Scientist: The binder covers a patch of helices and loops on the N-acetyltransferase YjcF, where hydrophobic and charged side chains mingle.

The target is MQSKLITELTDLETTFHIRKEVFVKEQGVPLEDEFDTYDQIGEACKHILVYYNELPVGTGRIRFVDGMGKLERICILKDYRKYGLGKVIIQKLEEIARNKEANKVKLHGQTQAEGFYEKLGYQTSSDVFMEDGIPHILMTKVLS

The starting minibinder is QRNEEFFKEINKFLKIMRKYVEKNHKFAGAYYKFLFEVEDEGSNISSQEKLREKALELLEKMKQ

Colleague: The structures are models, so every effect on binding is a prediction, not a measurement.

Scientist: The first round combines R18K, K33M and F36M. In binder helix 1, R18 salt-bridges target E13. In helix 2, K33 hydrogen-bonds to target E32's backbone, and F36 lies against target F16, H17, K20, L31 and F35. How does the variant rank?

Colleague: Far below the start in predicted binding, with no reliable pose. Losing the ring could be costly, but the edits can't be separated.

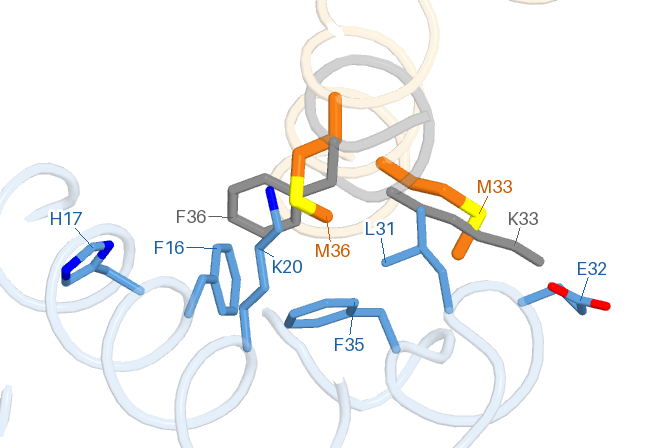
F36M and K33M near target F16, L31, E32 and F35, with old side chains gray, new ones orange and target residues blue. Only one of the repeated predictions is pictured each time, with dashes for its possible hydrogen bonds; the text follows the consensus of the predictions, so the two can differ.

Scientist: Binder Y32 hydrogen-bonds to target E13 and rests on F16 and H17. With Y32I alone, would binding stay the same?

Colleague: No, it is predicted to fall sharply, and no convincing complex emerges. Isoleucine's side chain cannot hydrogen-bond, which may be why.

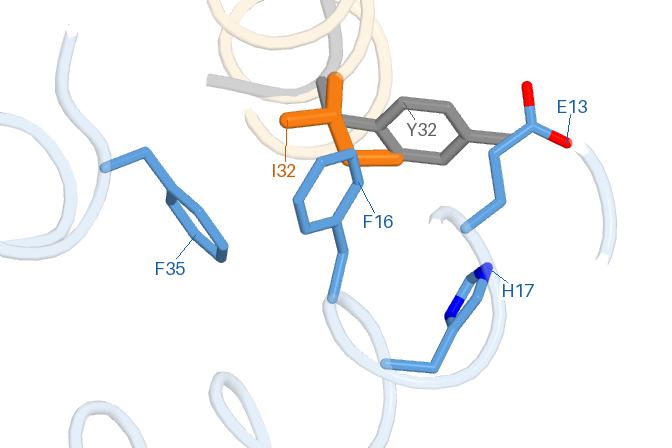
Y32I near target E13, F16 and H17.

Scientist: Besides its hydrogen bond, binder K33 leans on target E32 and F35. Is K33W stronger or weaker?

Colleague: Much weaker in the prediction, with no dependable placement. Tryptophan probably lacks lysine's reach and charge for this acidic spot.

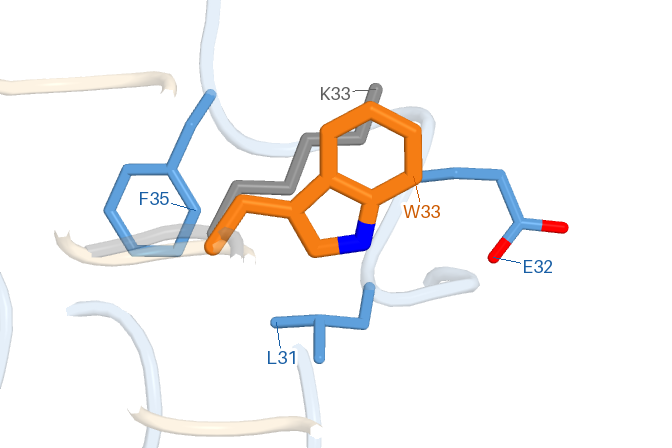
K33W near target L31, E32 and F35.

Scientist: Where do Y32D, K33Y and E37D rank together? They replace those same two binder residues plus E37, which touches target L31.

Colleague: Far lower in modelled binding, with the pose uncertain. Aspartate might repel target E13, though no edit is isolated.

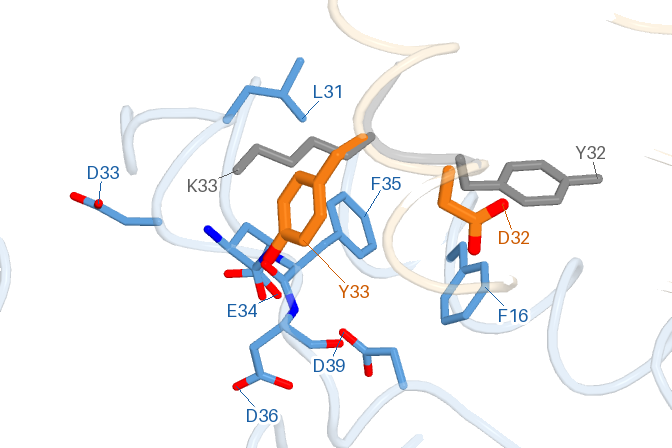
Y32D and K33Y laid onto the earlier pose, near target F16, L31, F35 and D39.

Scientist: Binder A28, in helix 2, sits against target F16. Would A28Q leave binding unchanged?

Colleague: No, computed binding drops steeply and the pose is unresolved. Glutamine may be too long for the space.

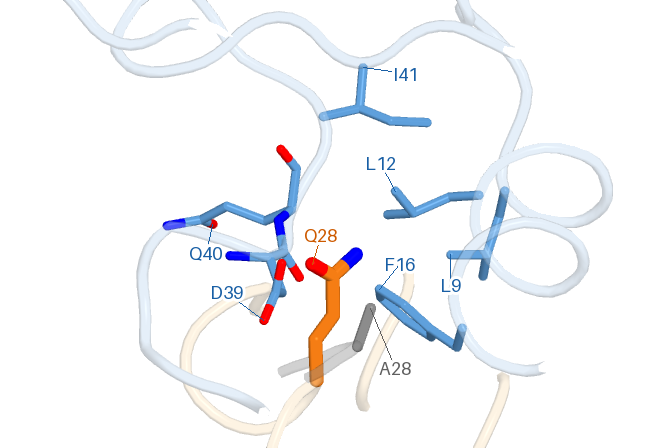
A28Q near target L12, F16 and D39.

Scientist: Y32N removes the binder ring lying on target E13, F16 and H17. Stronger or weaker?

Colleague: Neither; it is predicted to bind about equally. Asparagine keeps the E13 hydrogen bond and F16 contact, although the H17 contact and binder K33's backbone bond go. Given isoleucine's result, a hydrogen-bond donor seems more important than the ring. Tyrosine stays.

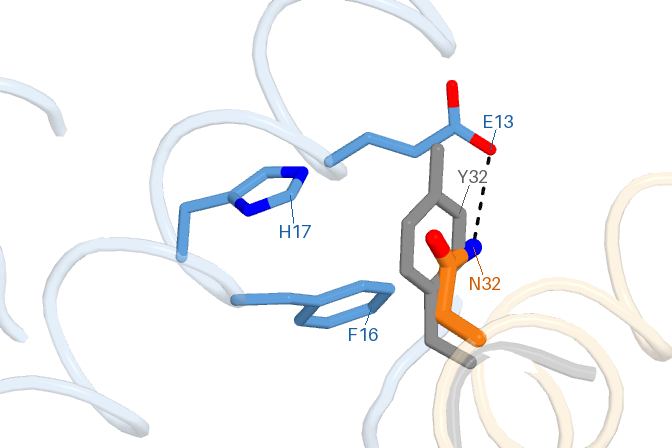
Y32N near target E13, F16 and H17.

Scientist: How do R18I, F36L and D40I rank? Binder R18 and helix 2's D40 salt-bridge target E13 and K20 respectively, while F36 nestles by target F16 and F35.

Colleague: Far below the start, by prediction. Both bridges vanish, and leucine retains only target K20 and L31. Binder Y32 loses target E13 and H17 while gaining F35, and binder H25 reaches target I41. The losses plausibly add up.

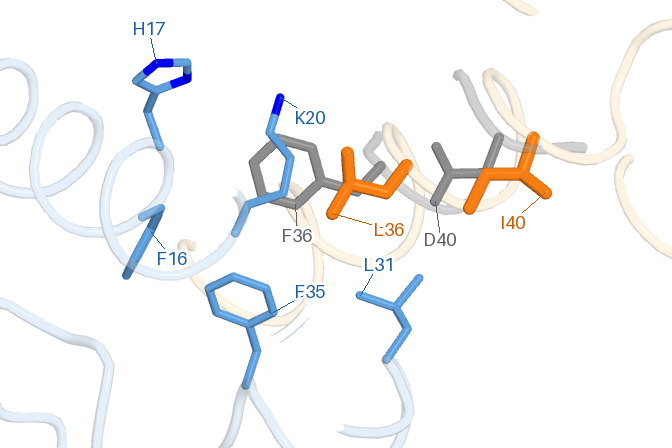
F36L and D40I near target F16, K20, L31 and F35.

Scientist: K33I replaces the binder lysine bonded to target E32's backbone. Would binding hold steady?

Colleague: No, a large decrease is expected, without a trustworthy pose. Like tryptophan, isoleucine offers no flexible, charged tip.

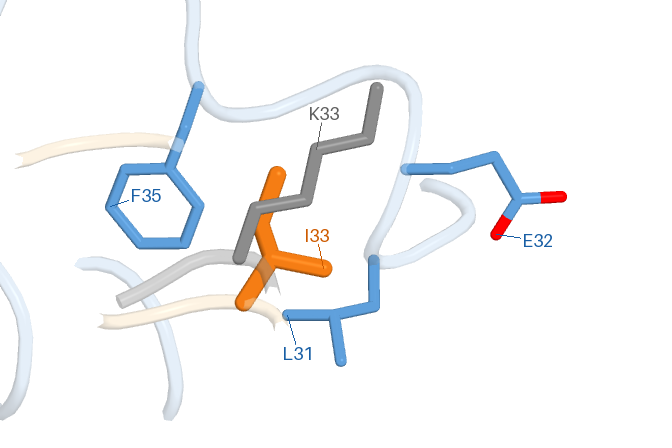
K33I near target L31, E32 and F35.

Scientist: R18Y gives up the binder's salt bridge to target E13. Stronger or weaker?

Colleague: Stronger, as modelled, so it becomes the current lead. Tyrosine hydrogen-bonds to E13 and packs against it and target L9, probably adding hydrophobic burial while keeping a polar link. Binder K33 trades its backbone bond for a salt bridge with target E32.

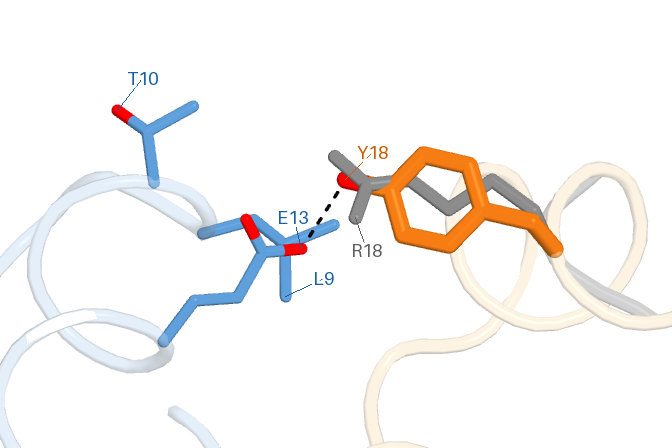
R18Y near target L9, T10 and E13.

Scientist: Next come Q1N, E37M and A55G. Binder E37 now only grazes target L31; Q1, in a loop, and A55, in helix 3, make no lasting contact. Where does this rank?

Colleague: Above the current lead in predicted binding, and all three carry forward. Methionine settles against target L31 and E32, and binder K33 regains its backbone bond. The other two remain out of contact, so methionine's nonpolar packing is the likeliest cause, though unproven.

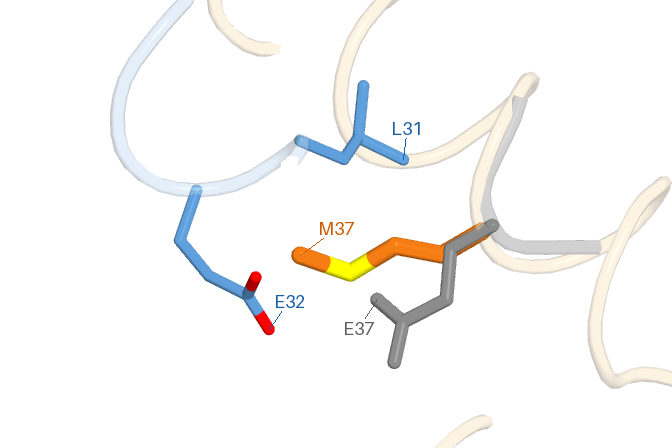
E37M near target L31 and E32.

Scientist: Would binding stay the same with Y18N, K33R and F36E? Binder Y18 holds target L9 and E13, while K33 and F36 flank target F35.

Colleague: No, it falls heavily in the model, and the binder sits differently. Its N18 meets target P135, R33 pairs with target E34, and E36 with target R73, but the latter two also approach like charges. Removing both rings may undo the original fit.

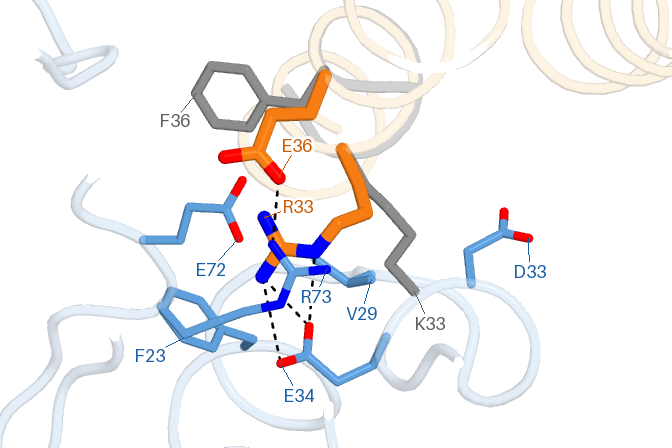
K33R and F36E near target E34, E72 and R73, with the old binder laid onto the new pose.

Scientist: Consider Y18F, E22I and E39D. Binder Y18 hydrogen-bonds to target E13, E22 in helix 1 skims target L9, and E39 in helix 2 now just brushes target K20. Stronger or weaker?

Colleague: Predicted to be far weaker, with no credible pose. The missing hydroxyl is a suspect, but shares the round with other edits.

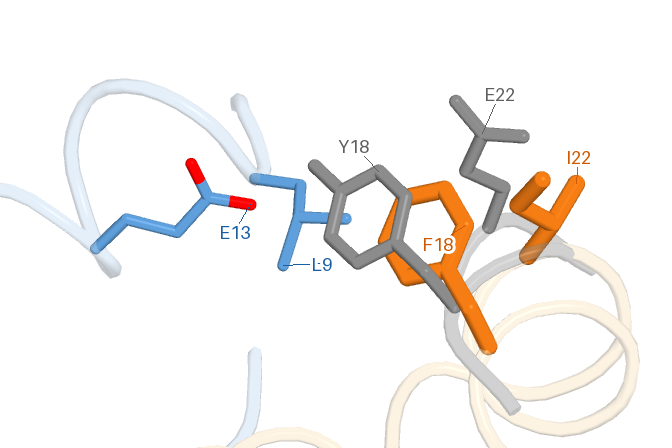
Y18F and E22I near target L9 and E13.

Scientist: Binder H25, in helix 2, rests on target L9. How does H25T rank?

Colleague: Higher in computed binding, making it the current lead. Threonine keeps L9 and hydrogen-bonds to target I41's backbone. Its methyl and hydroxyl seem suited to this boundary between a leucine and a loop.

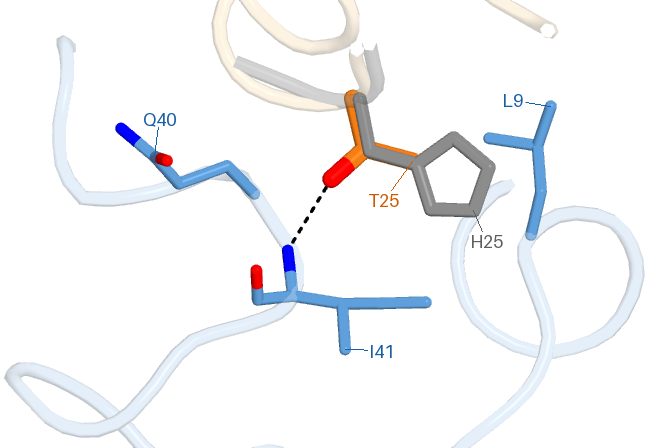
H25T near target L9, Q40 and I41.

Scientist: Would Y18Q, A28L and M37F leave binding as it is? The old binder residues touch target L9 and E13, F16, and L31 respectively.

Colleague: No, it is expected to decrease. Leucine adds target L12 and E13, phenylalanine adds target E32, and binder K54 salt-bridges that glutamate. But glutamine makes no lasting contact, and binder V21 and T25 leave target L9. Uncovering L9 may outweigh the gains.

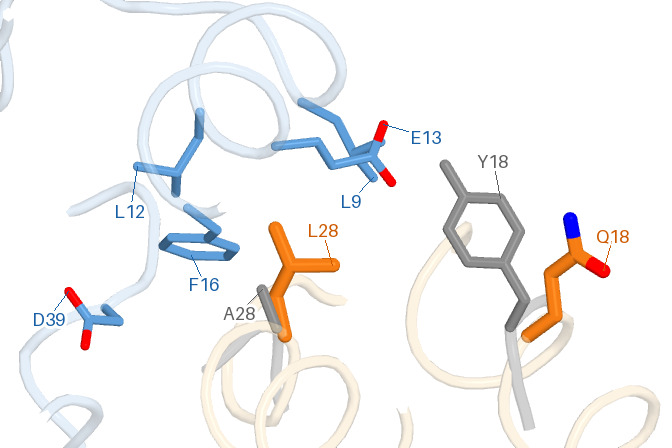
A28L and Y18Q near target L9, L12, E13 and F16.

Scientist: A28S changes the binder alanine against target F16. Stronger or weaker?

Colleague: Neither, by prediction, so alanine stays. Serine keeps F16 and hydrogen-bonds to target D39's backbone, without evident benefit. Its small size probably explains why it is tolerated.

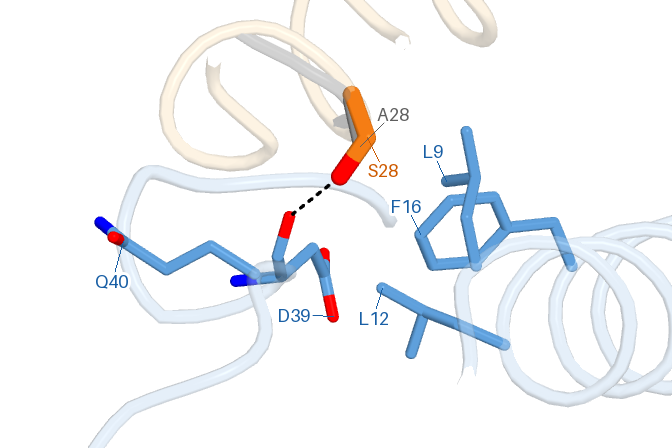
A28S near target F16, D39 and Q40.

Scientist: Binder K26, in helix 2, hardly reaches target Q40. Where does K26L rank?

Colleague: Level with the current lead in modelled binding, and it isn't kept. Leucine is equally peripheral, so little seems at stake.

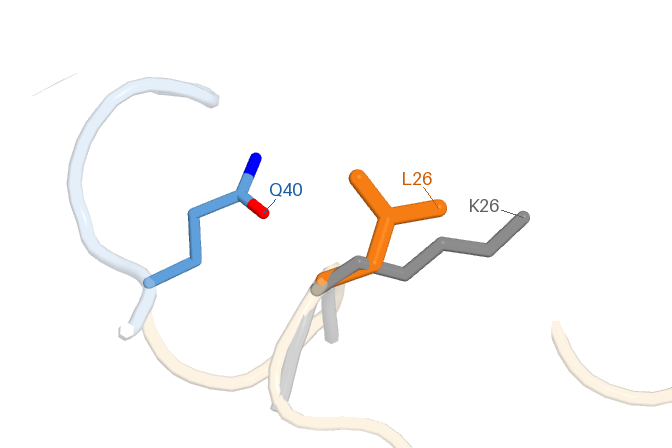
K26L near target Q40.

Scientist: Would E39R leave binding the same? It reverses a binder charge that skims target K20.

Colleague: Yes, about the same is predicted, so glutamate stays. Arginine merely grazes target H17, apparently too slight a contact to matter.

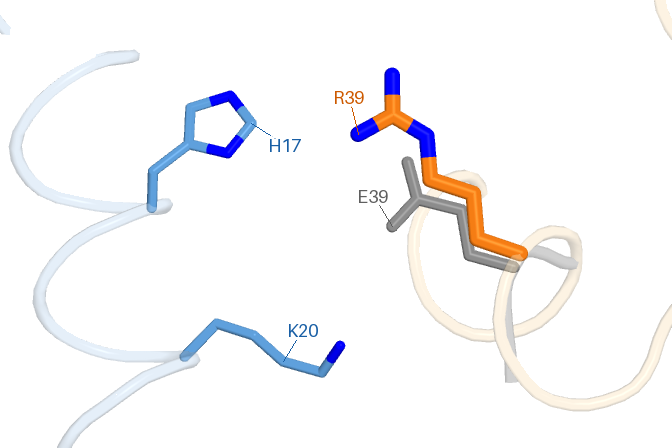
E39R near target H17 and K20.

Scientist: D40S removes a binder salt bridge to target K20. Stronger or weaker?

Colleague: Neither, as computed, and aspartate stays. Serine makes no stable contact, but binder E39 takes over the bridge, which likely compensates.

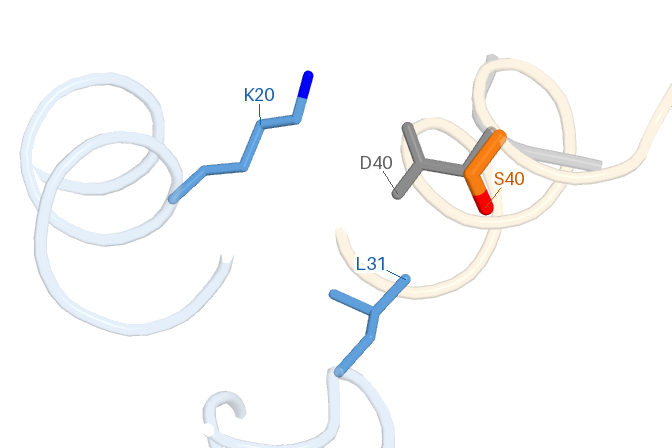
D40S near target K20 and L31.

Scientist: Which design is best overall?

Colleague: The one carrying Q1N, R18Y, H25T, E37M and A55G, with a confidently modelled interface and far better predicted binding than the start.

Its sequence is NRNEEFFKEINKFLKIMYKYVEKNTKFAGAYYKFLFMVEDEGSNISSQEKLREKGLELLEKMKQ

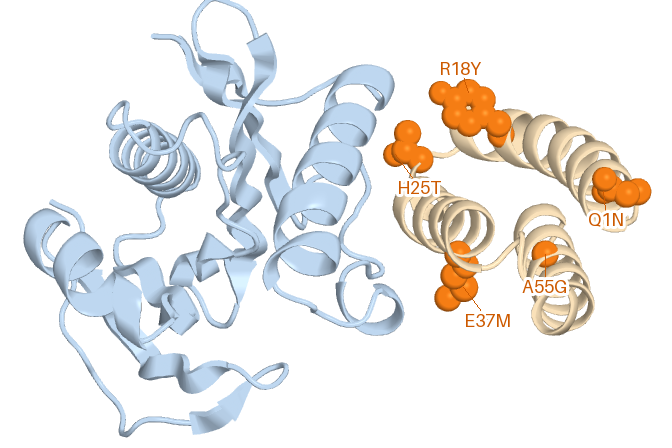
The final complex, with the target pale blue, the binder pale orange and side chains that differ from the start as orange spheres.

Scientist: What does this target want from a binder?

Colleague: The predictions favor covering target L9 with binder Y18, V21 and T25, whose hydroxyls at 18 and 25 bond to target E13 and I41's backbone. They favor a small residue at binder 28, beside the G29 that bonds backbone to backbone with target D39, and a hydrogen-bond donor at binder 32, tyrosine or asparagine, for target E13. Lysine at binder 33 suits target E32 and F35, and an acid at binder 39 or 40 pairs with target K20. Phenylalanine at binder 36, spanning target F16 to F35, and methionine at binder 37, on target L31, look useful, though neither is tested alone. The predictions argue against glutamine at binder 28, isoleucine at 32, hydrophobic replacements at 33, and combinations that strip away the rings at 18 and 36.